# A nanobody against a cyanobacterial histidine kinase

The target was a histidine kinase from Cyanobacteriota, possibly a single domain of it: MSAEFARTLPPELEEIFTQHQDPDELFSKLIPALGQILDCDRTFLYLRHPQTRWGRVPYCWCKDSSIPQVYDPDWKPEPESLVEEDPMFAAAVRTEPSIFVEDVETASPKVLNRDFEQENFGHRALIHAHLCQEGQLWGILQPCTFDRPRIWVKSDRALISETIQRLTPLAAIWVQQSAPG

The starting nanobody, numbered sequentially along its chain: QVQLQESGGGLEQAGDSLRLSCAASGLTSSKSNSGWFRQAPGKEREFVAYINWLFDFSYYTNSVKGRFTISRDNAKNTVYLQMNSLKPEDTAVYYCARPQPNSSGNPLRATYYWGQGTQVTVSS

Backbone model:
Amino acid sequence: MSAEFARTLPPELEEIFTQHQDPDELFSKLIPALGQILDCDRTFLYLRHPQTRWGRVPYCWCKDSSIPQVYDPDWKPEPESLVEEDPMFAAAVRTEPSIFVEDVETASPKVLNRDFEQENFGHRALIHAHLCQEGQLWGILQPCTFDRPRIWVKSDRALISETIQRLTPLAAIWVQQSAPG
Amino acid sequence: QVQLQESGGGLEQAGDSLRLSCAASGLTSSKSNSGWFRQAPGKEREFVAYINWLFDFSYYTNSVKGRFTISRDNAKNTVYLQMNSLKPEDTAVYYCARPQPNSSGNPLRATYYWGQGTQVTVSS
Repeated sequence: MSAEFARTLPPELEEIFTQHQDPDELFSKLIPALGQILDCDRTFLYLRHPQTRWGRVPYCWCKDSSIPQVYDPDWKPEPESLVEEDPMFAAAVRTEPSIFVEDVETASPKVLNRDFEQENFGHRALIHAHLCQEGQLWGILQPCTFDRPRIWVKSDRALISETIQRLTPLAAIWVQQSAPG
Repeated sequence: QVQLQESGGGLEQAGDSLRLSCAASGLTSSKSNSGWFRQAPGKEREFVAYINWLFDFSYYTNSVKGRFTISRDNAKNTVYLQMNSLKPEDTAVYYCARPQPNSSGNPLRATYYWGQGTQVTVSS
């Protein structure tokens, strides 16, 4: 049972984790590779300091130029209203499990605020993957699609679970070294 | 009755800079994304720049990246377009845009309230 249920990353992603010591180089290779493997439209990585609540989007991949970037090169304080307006962000801060949204238009209002999502991002489907370590949220990884729902199958969910497990310690180190204050 | 009032258009030479402003009133919410579009003679209106009110994410059409900057002043409910290194291809009527309620956060998919437009003309 243990060998058959052992989960490994696809070789392409495993190679990225083993070949890149610099977190910036690793993230810049990982985010596009993940987006391509998932066959999604956009994948972005939000990184934040759990105590100071400063964050930024240093990595965003779009499959082509018709997809809007959500890149933010600067550290900024998280909006104070974000926890109240975005149930997915609130769940992330509570270090709850990652959220898989197959269709924003039919999702429960307990899971997401449709008006907030539509006004700020416009996703049709998304993964809200929580980079949690020792009770702290260090980031959120968000693959998404526009204009179509997406069934996140078991292999997609396993890929995300394994990826964030490997990614989270690196993200925490990067944030601690890079975030102001 | 949303009202959008552009200002700052004019005649410039290639390489010059120009700053457009758009003041808004009558919005149902003080929290609103903002954009700029333009329409050259004989062409369809095209996206130029957009800023998200909450996160300040900025989007630009490729032909203006690095030359144009969108910004906003929340206290004045005003959005700006700083246009540097102007080219004759930038000649157009520039329209301020504010998304209607429940509109998409994707600037290319949103439905907008529009301003009257301001002419920008760039000679070689």

All structures and outcomes here were computed predictions, and none was checked by experiment.

## CDR3 and the hydrophobic stretch of CDR2

Round 1 changed the binder's Ser104 to Ile, in CDR3. Compared with the parent, at this point the starting design, the variant showed a predicted loss of affinity. Serine had only grazed the target's Gln118 and Gly122, and isoleucine did no more. The added hydrophobic bulk apparently found nothing to bury itself against, and Ser104 stayed.

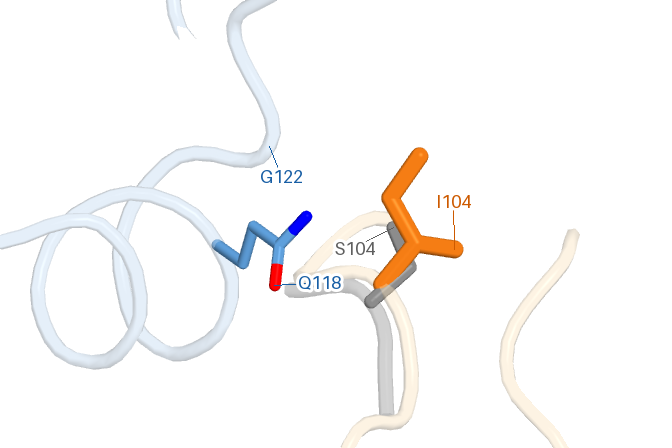
Ser104 to Ile near the target's Gln118 and Gly122, with the old side chain gray, the new one orange and target residues blue. Throughout, dashed lines are the polar contacts of just the one model drawn; only those that persist from model to model count as bonds in the text.

Round 2 combined Leu54 to Ile in CDR2 with Arg109 to Lys in CDR3. The mutant was expected to bind less avidly than the parent. Leucine had rested on the target's Pro79 and Phe116, and isoleucine also reached Leu82 and Asn120. Lysine kept arginine's salt bridge to target Asp147. However, binder Trp53 lost its hydrogen bond to target Glu119, and binder Phe55 slipped off target Asn120. Neither replacement could be blamed alone, and both were dropped.

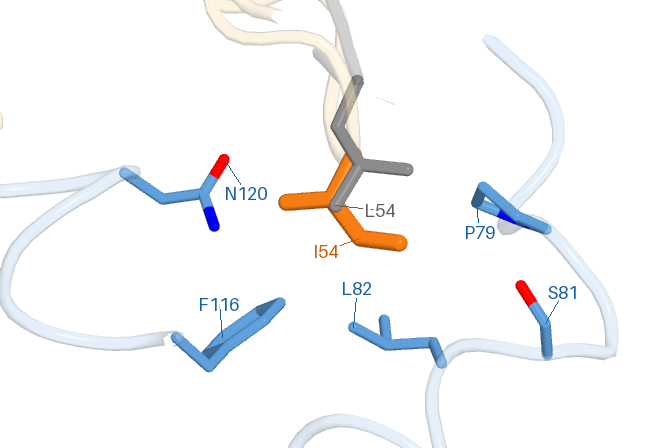
Leu54 to Ile among the target's Pro79, Leu82, Phe116 and Asn120.

Round 3 changed Phe55 to Arg, in CDR2. The variant was predicted to bind far worse, and it could not be placed reliably on the target. The phenyl ring had nestled against the target's Leu82, Phe116, Asn120 and Phe121. A charged side chain was probably costly to bury in this largely nonpolar pocket, and Phe55 remained.

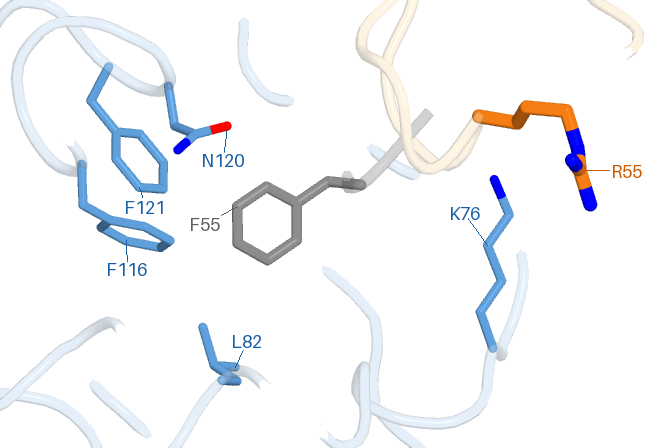
Phe55 to Arg, laid onto the parent's pose, with the target's Leu82, Phe116, Asn120 and Phe121.

Round 4 paired Phe57 to Leu in CDR2 with Gly105 to Asp in CDR3. Predicted affinity was greatly diminished, and no dependable binding arrangement emerged. In the parent, Phe57 had lain against the target's Val57, Val70, Asp72 and Phe121, while Gly105 made a main-chain hydrogen bond with target Gln118. Shrinking the aromatic side chain, adding a charged one at that close approach, or both could have been responsible. Neither was kept.

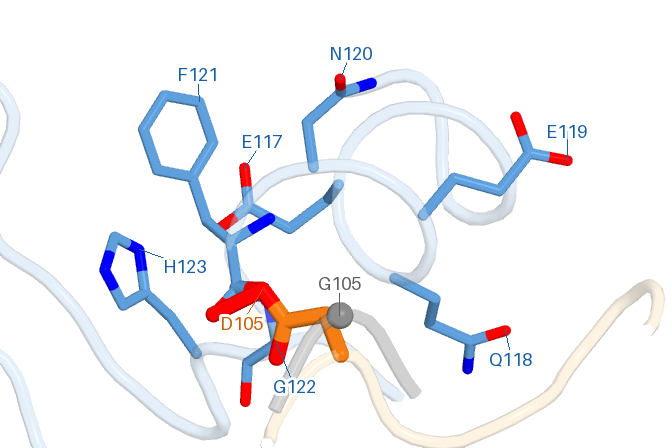
Gly105 to Asp beside the target's stretch from Glu117 to His123.

## Around the target's Phe116, Pro68 and Tyr71

Round 5 made two replacements, Leu54 to Ala in CDR2 and Leu108 to Phe in CDR3. Binding was expected to increase relative to the parent. Alanine gave up the target's Pro79 but kept Phe116, and it met Asn120 through both packing and a hydrogen bond from its own backbone. Next door, binder Trp53 settled onto target Glu85 and Phe116, although binder Phe55 left Asn120.

At position 108, leucine had hardly reached target Ser66, whereas the broader phenyl ring covered Ser66, Ile67 and Pro68. Either site might have supplied the gain, and the double variant became the parent.

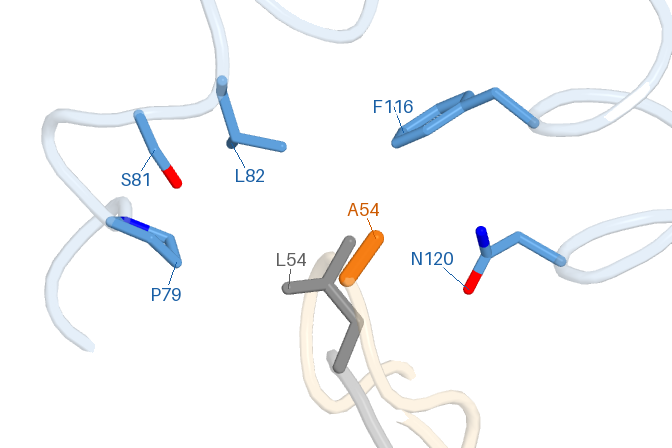
Leu54 to Ala with the target's Pro79, Leu82, Phe116 and Asn120.

Round 6 changed Ala54 to Val. Against the new parent, the binder showed a modelled loss of affinity. Valine still touched the target's Phe116 and Asn120 but lacked alanine's backbone hydrogen bond. Binder Trp53 came away from target Glu85 and Phe116, and binder Lys31 lost a salt bridge to Glu85, though binder Asn52 regained a hydrogen bond to Asn120. Branching next to the backbone may have disturbed the loop without reaching any new surface. Alanine stayed.

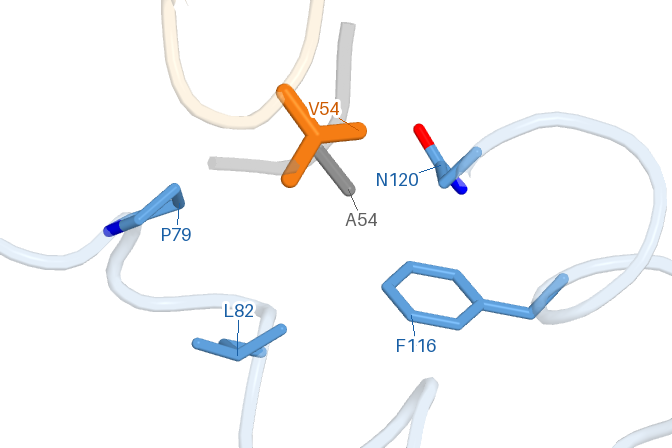
Ala54 to Val near the target's Pro79, Leu82, Phe116 and Asn120.

Round 7 changed Pro107 to Ser, in CDR3. The mutant was predicted to bind less avidly than the parent. Proline had sat against the target's Pro68, which serine only brushed, and a new contact between binder Phe55 and target Tyr46 did not compensate. The proline ring likely provided both a nonpolar surface and stiffness in the loop, and it was retained.

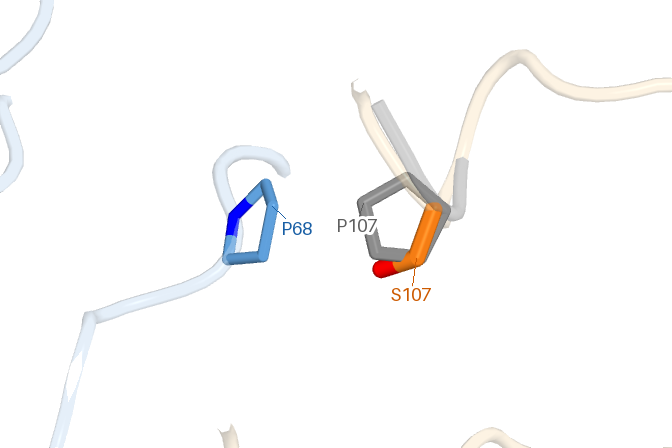
Pro107 to Ser opposite the target's Pro68.

Round 8 changed Ser58 to Ile, in CDR2. The variant probably bound better, according to the prediction. Serine had hydrogen bonded to the backbone of target Tyr71 through both its main chain and its hydroxyl. Isoleucine preserved the main-chain bond and traded the other for packing against the tyrosine. That nonpolar contact seemed to outweigh the hydroxyl, along with the backbone hydrogen bonds lost from binder Trp53 to target Asn120 and from binder Asp56 to target Lys76. Ile58 joined the parent.

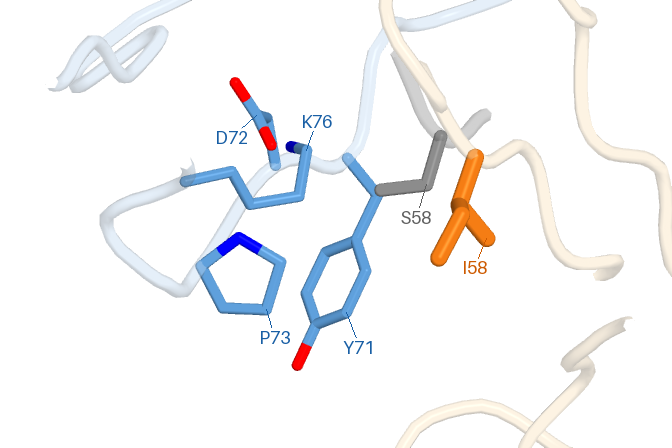
Ser58 to Ile alongside the target's Tyr71, Asp72, Pro73 and Lys76.

## The middle of CDR3

Round 9 changed Asn106 to Lys. Computed affinity fell far below the parent's. Asparagine had fitted against the target's Pro68 and Phe146. Lysine kept Phe146 and formed a salt bridge with target Asp147, but let go of Pro68. Binder Pro107 also left Pro68, binder Phe108 left target Ser66, and binder Phe57 left target Asp72. The new charge pair seemed a poor exchange for the seating of the loop, and it was rejected.

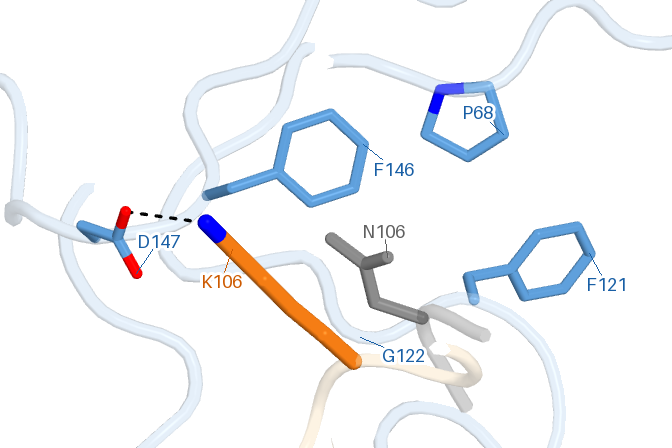
Asn106 to Lys with the target's Pro68, Phe121, Phe146 and Asp147.

Round 10 changed Gly105 to Leu. Binding was expected to decrease sharply, and the model found no trustworthy position for the binder. Glycine had brought its backbone close enough to hydrogen bond with that of target Gln118. A side chain might have blocked that approach or disfavored a turn that glycine adopts easily. Either explanation would also cover the aspartate in round 4. Glycine stayed.

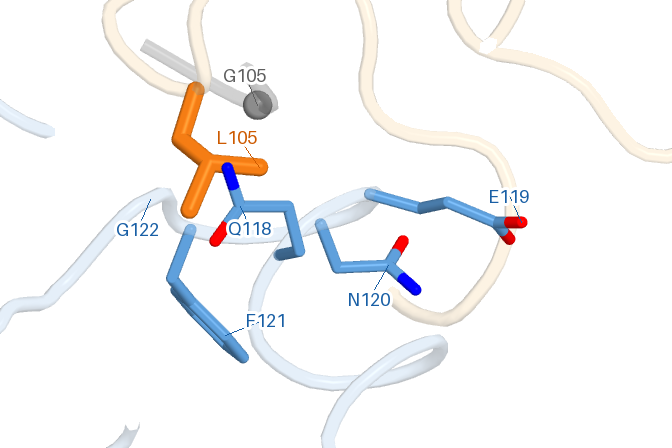
Gly105 to Leu, laid onto the parent's pose, beside target residues Gln118 to Gly122.

Round 11 changed Asn106 to Ser. The binder showed a large predicted loss of affinity relative to the parent. Like lysine, serine held target Phe146 but lost Pro68. In CDR2, Phe57 and Ile58 stopped packing against target Asp72 and Tyr71, respectively. A few contacts formed elsewhere, including a hydrogen bond from binder Lys65 to target Gln69, but did not make up the difference. With both a longer and a shorter residue faring badly, the fit against Pro68 appeared important, and Asn106 was kept.

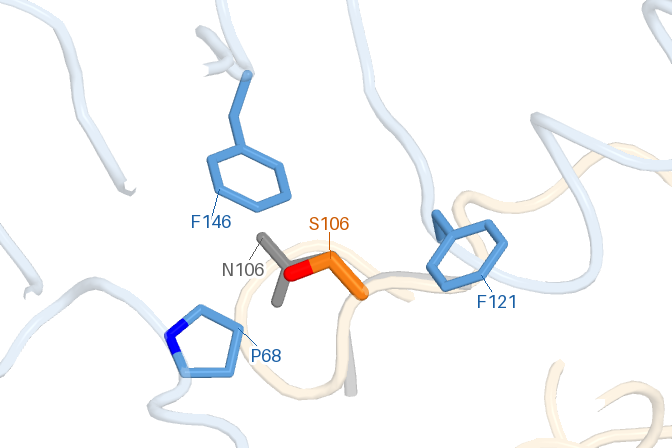
Asn106 to Ser among the target's Pro68, Phe121 and Phe146.

## Where CDR2 and CDR3 meet the target's helices and loops

Round 12 changed Ala54 to Phe. The mutant was expected to bind more avidly than the parent. Alanine had touched the target's Phe116 and Asn120, whereas the ring spread across Pro79, Leu82, Glu85 and Phe116. Binder Phe55 also recovered its contact with Asn120.

As with valine, position 54 lost its backbone hydrogen bond, and binder Lys31 and Trp53 lost their hold on target Glu85. Phenylalanine, however, reached new and mostly nonpolar surface, which plausibly repaid those losses. Size alone therefore could not explain valine's result. Phe54 was carried forward.

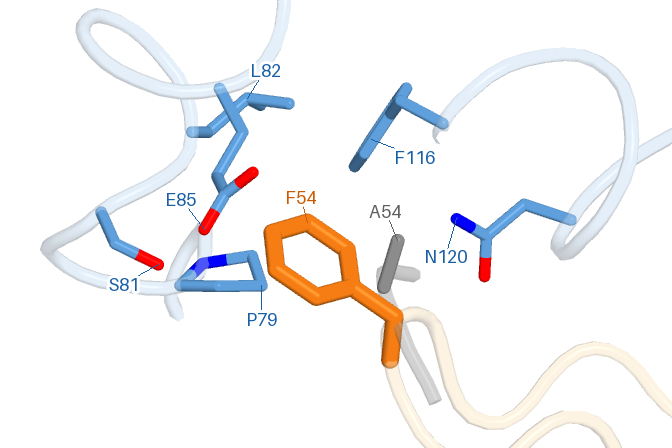
Ala54 to Phe with the target's Pro79, Leu82, Glu85, Phe116 and Asn120.

Round 13 tried Gly105 to Leu on the parent carrying Phe54. Predicted binding was again far worse, with no credible arrangement of the complex. The wider packing in CDR2 evidently could not offset disturbing the place where glycine met the backbone of target Gln118. The parent was unchanged.

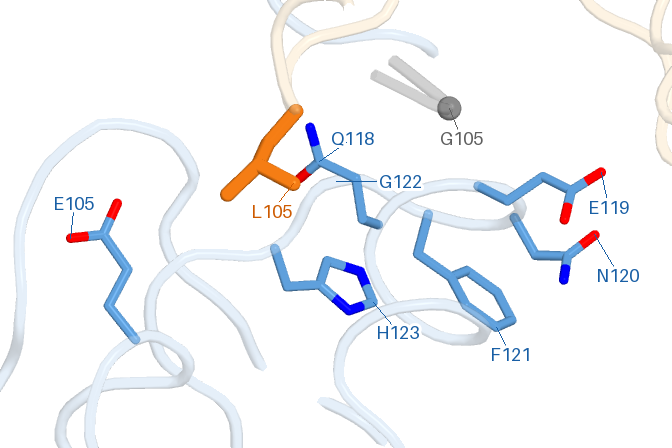
Gly105 to Leu, laid onto the parent's pose, near target Glu105 and residues Gln118 to His123.

Round 14 changed Phe108 to Tyr, in CDR3. Modelled affinity was about the same as the parent's. Both rings covered the target's Ser66, Ile67 and Pro68, so the added hydroxyl seemed neither to clash nor to find a partner. Phenylalanine was left in place.

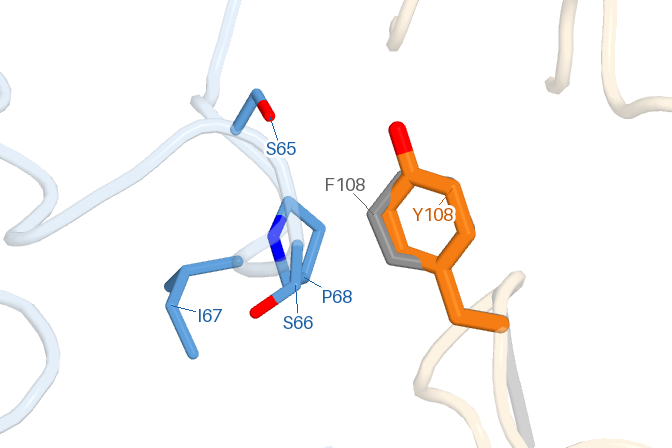
Phe108 to Tyr against the target's Ser65, Ser66, Ile67 and Pro68.

Round 15 changed Asp56 to Gln, in CDR2. Binding was expected to stay roughly level with the parent. Aspartate had leaned on target Lys76 without forming a salt bridge, and neutral glutamine did the same. The negative charge appeared to contribute little, and Asp56 stayed.

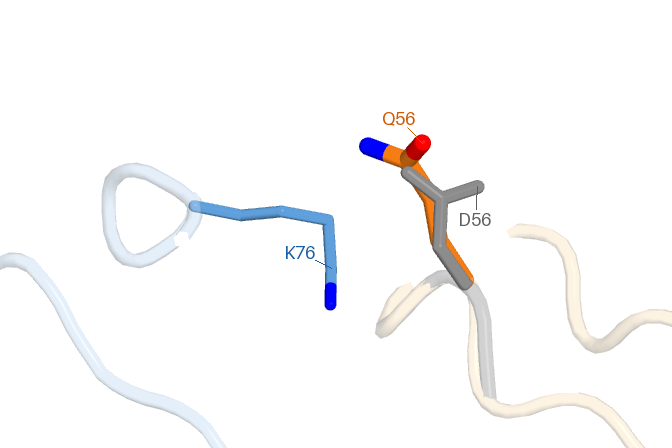
Asp56 to Gln next to the target's Lys76.

Round 16 changed Asn106 to Val. The binder showed a predicted loss of affinity against the parent. Here asparagine had touched the target's Pro68 and Phe146 and made a main-chain hydrogen bond with Phe121. Valine packed against Pro68, Phe121 and Gly122 but lost Phe146 and the hydrogen bond, while binder Phe108 slid off target Ile67. Keeping Pro68 may have made this setback milder than those with lysine and serine, though the parents differed. Only asparagine had spanned both Pro68 and Phe146, and it remained.

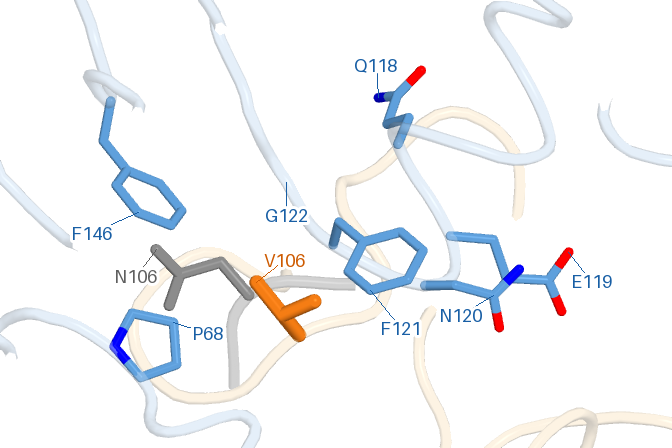
Asn106 to Val with the target's Pro68, Phe121, Gly122 and Phe146.

Round 17 combined Phe54 to Leu with Arg109 to Phe. The mutant was expected to bind far less avidly than the parent. Leucine kept the target's Pro79 and Phe116 and picked up Asn120, but no longer reached Leu82 or Glu85. Phenylalanine at 109 gave up the salt bridge to target Asp147 and merely skimmed Phe146. Binder Ile58 also lost its grip on target Tyr71, and binder Phe57 left target Asp72. Both sites had shed contacts, so the blame could not be divided, and neither replacement was kept.

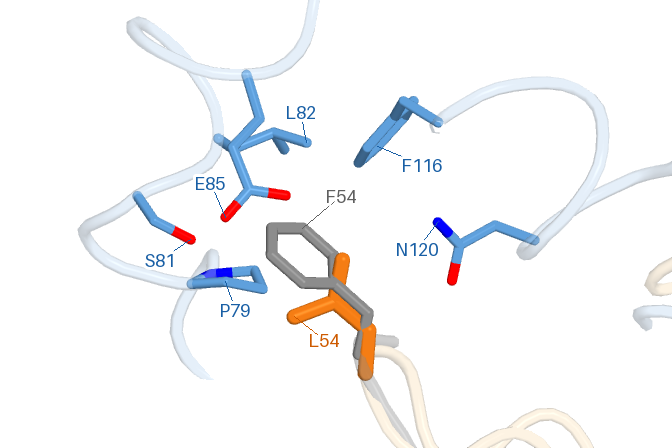
Phe54 to Leu among the target's Pro79, Leu82, Glu85, Phe116 and Asn120.

## The interface as a whole

The best design came from round 12 and differed from the start by Leu54 to Phe, Ser58 to Ile and Leu108 to Phe. It was predicted to bind far better than the start, with a confidently modelled interface.

Its sequence was: QVQLQESGGGLEQAGDSLRLSCAASGLTSSKSNSGWFRQAPGKEREFVAYINWFFDFIYYTNSVKGRFTISRDNAKNTVYLQMNSLKPEDTAVYYCARPQPNSSGNPFRATYYWGQGTQVTVSS

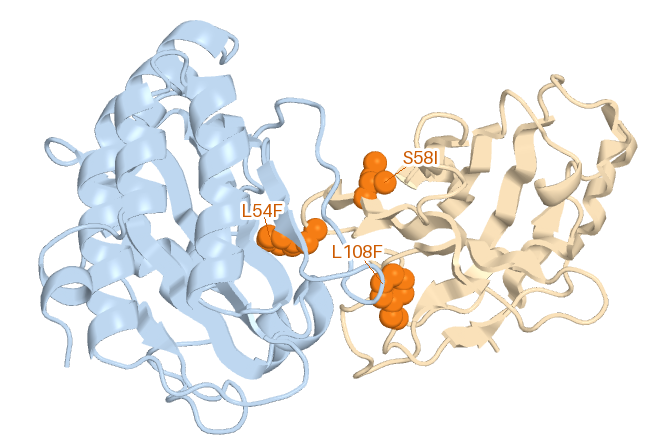
The whole final complex, with the target pale blue, the binder pale orange and the side chains that differ from the start shown as orange spheres.

In CDR2, the predictions favored phenylalanine at binder positions 54 and 55, covering the target's patch around Leu82 and Phe116. They favored isoleucine over serine at 58, packed on target Tyr71 with the main-chain hydrogen bond intact. Binder Phe57 lay against target Val70 and Phe121, though it was never varied alone. Position 56 accepted either aspartate or glutamine, and binder Asn33 and Asn52 supplied hydrogen bonds to target Glu119 and Asn120.

In CDR3, the predictions favored Gly105 against the backbone of target Gln118, Asn106 between target Pro68 and Phe146, and Pro107 on Pro68. Either phenylalanine or tyrosine served at 108, over target Ser66 to Pro68. Arg109 paired with target Asp147, but it too was changed only alongside another replacement.

The predictions argued most strongly against a positive charge at binder position 55, a bulky side chain at 105, and replacements at 106 that gave up target Pro68. They also disfavored valine at 54, serine at 107 and hydrophobic bulk at 104, where it met no new surface.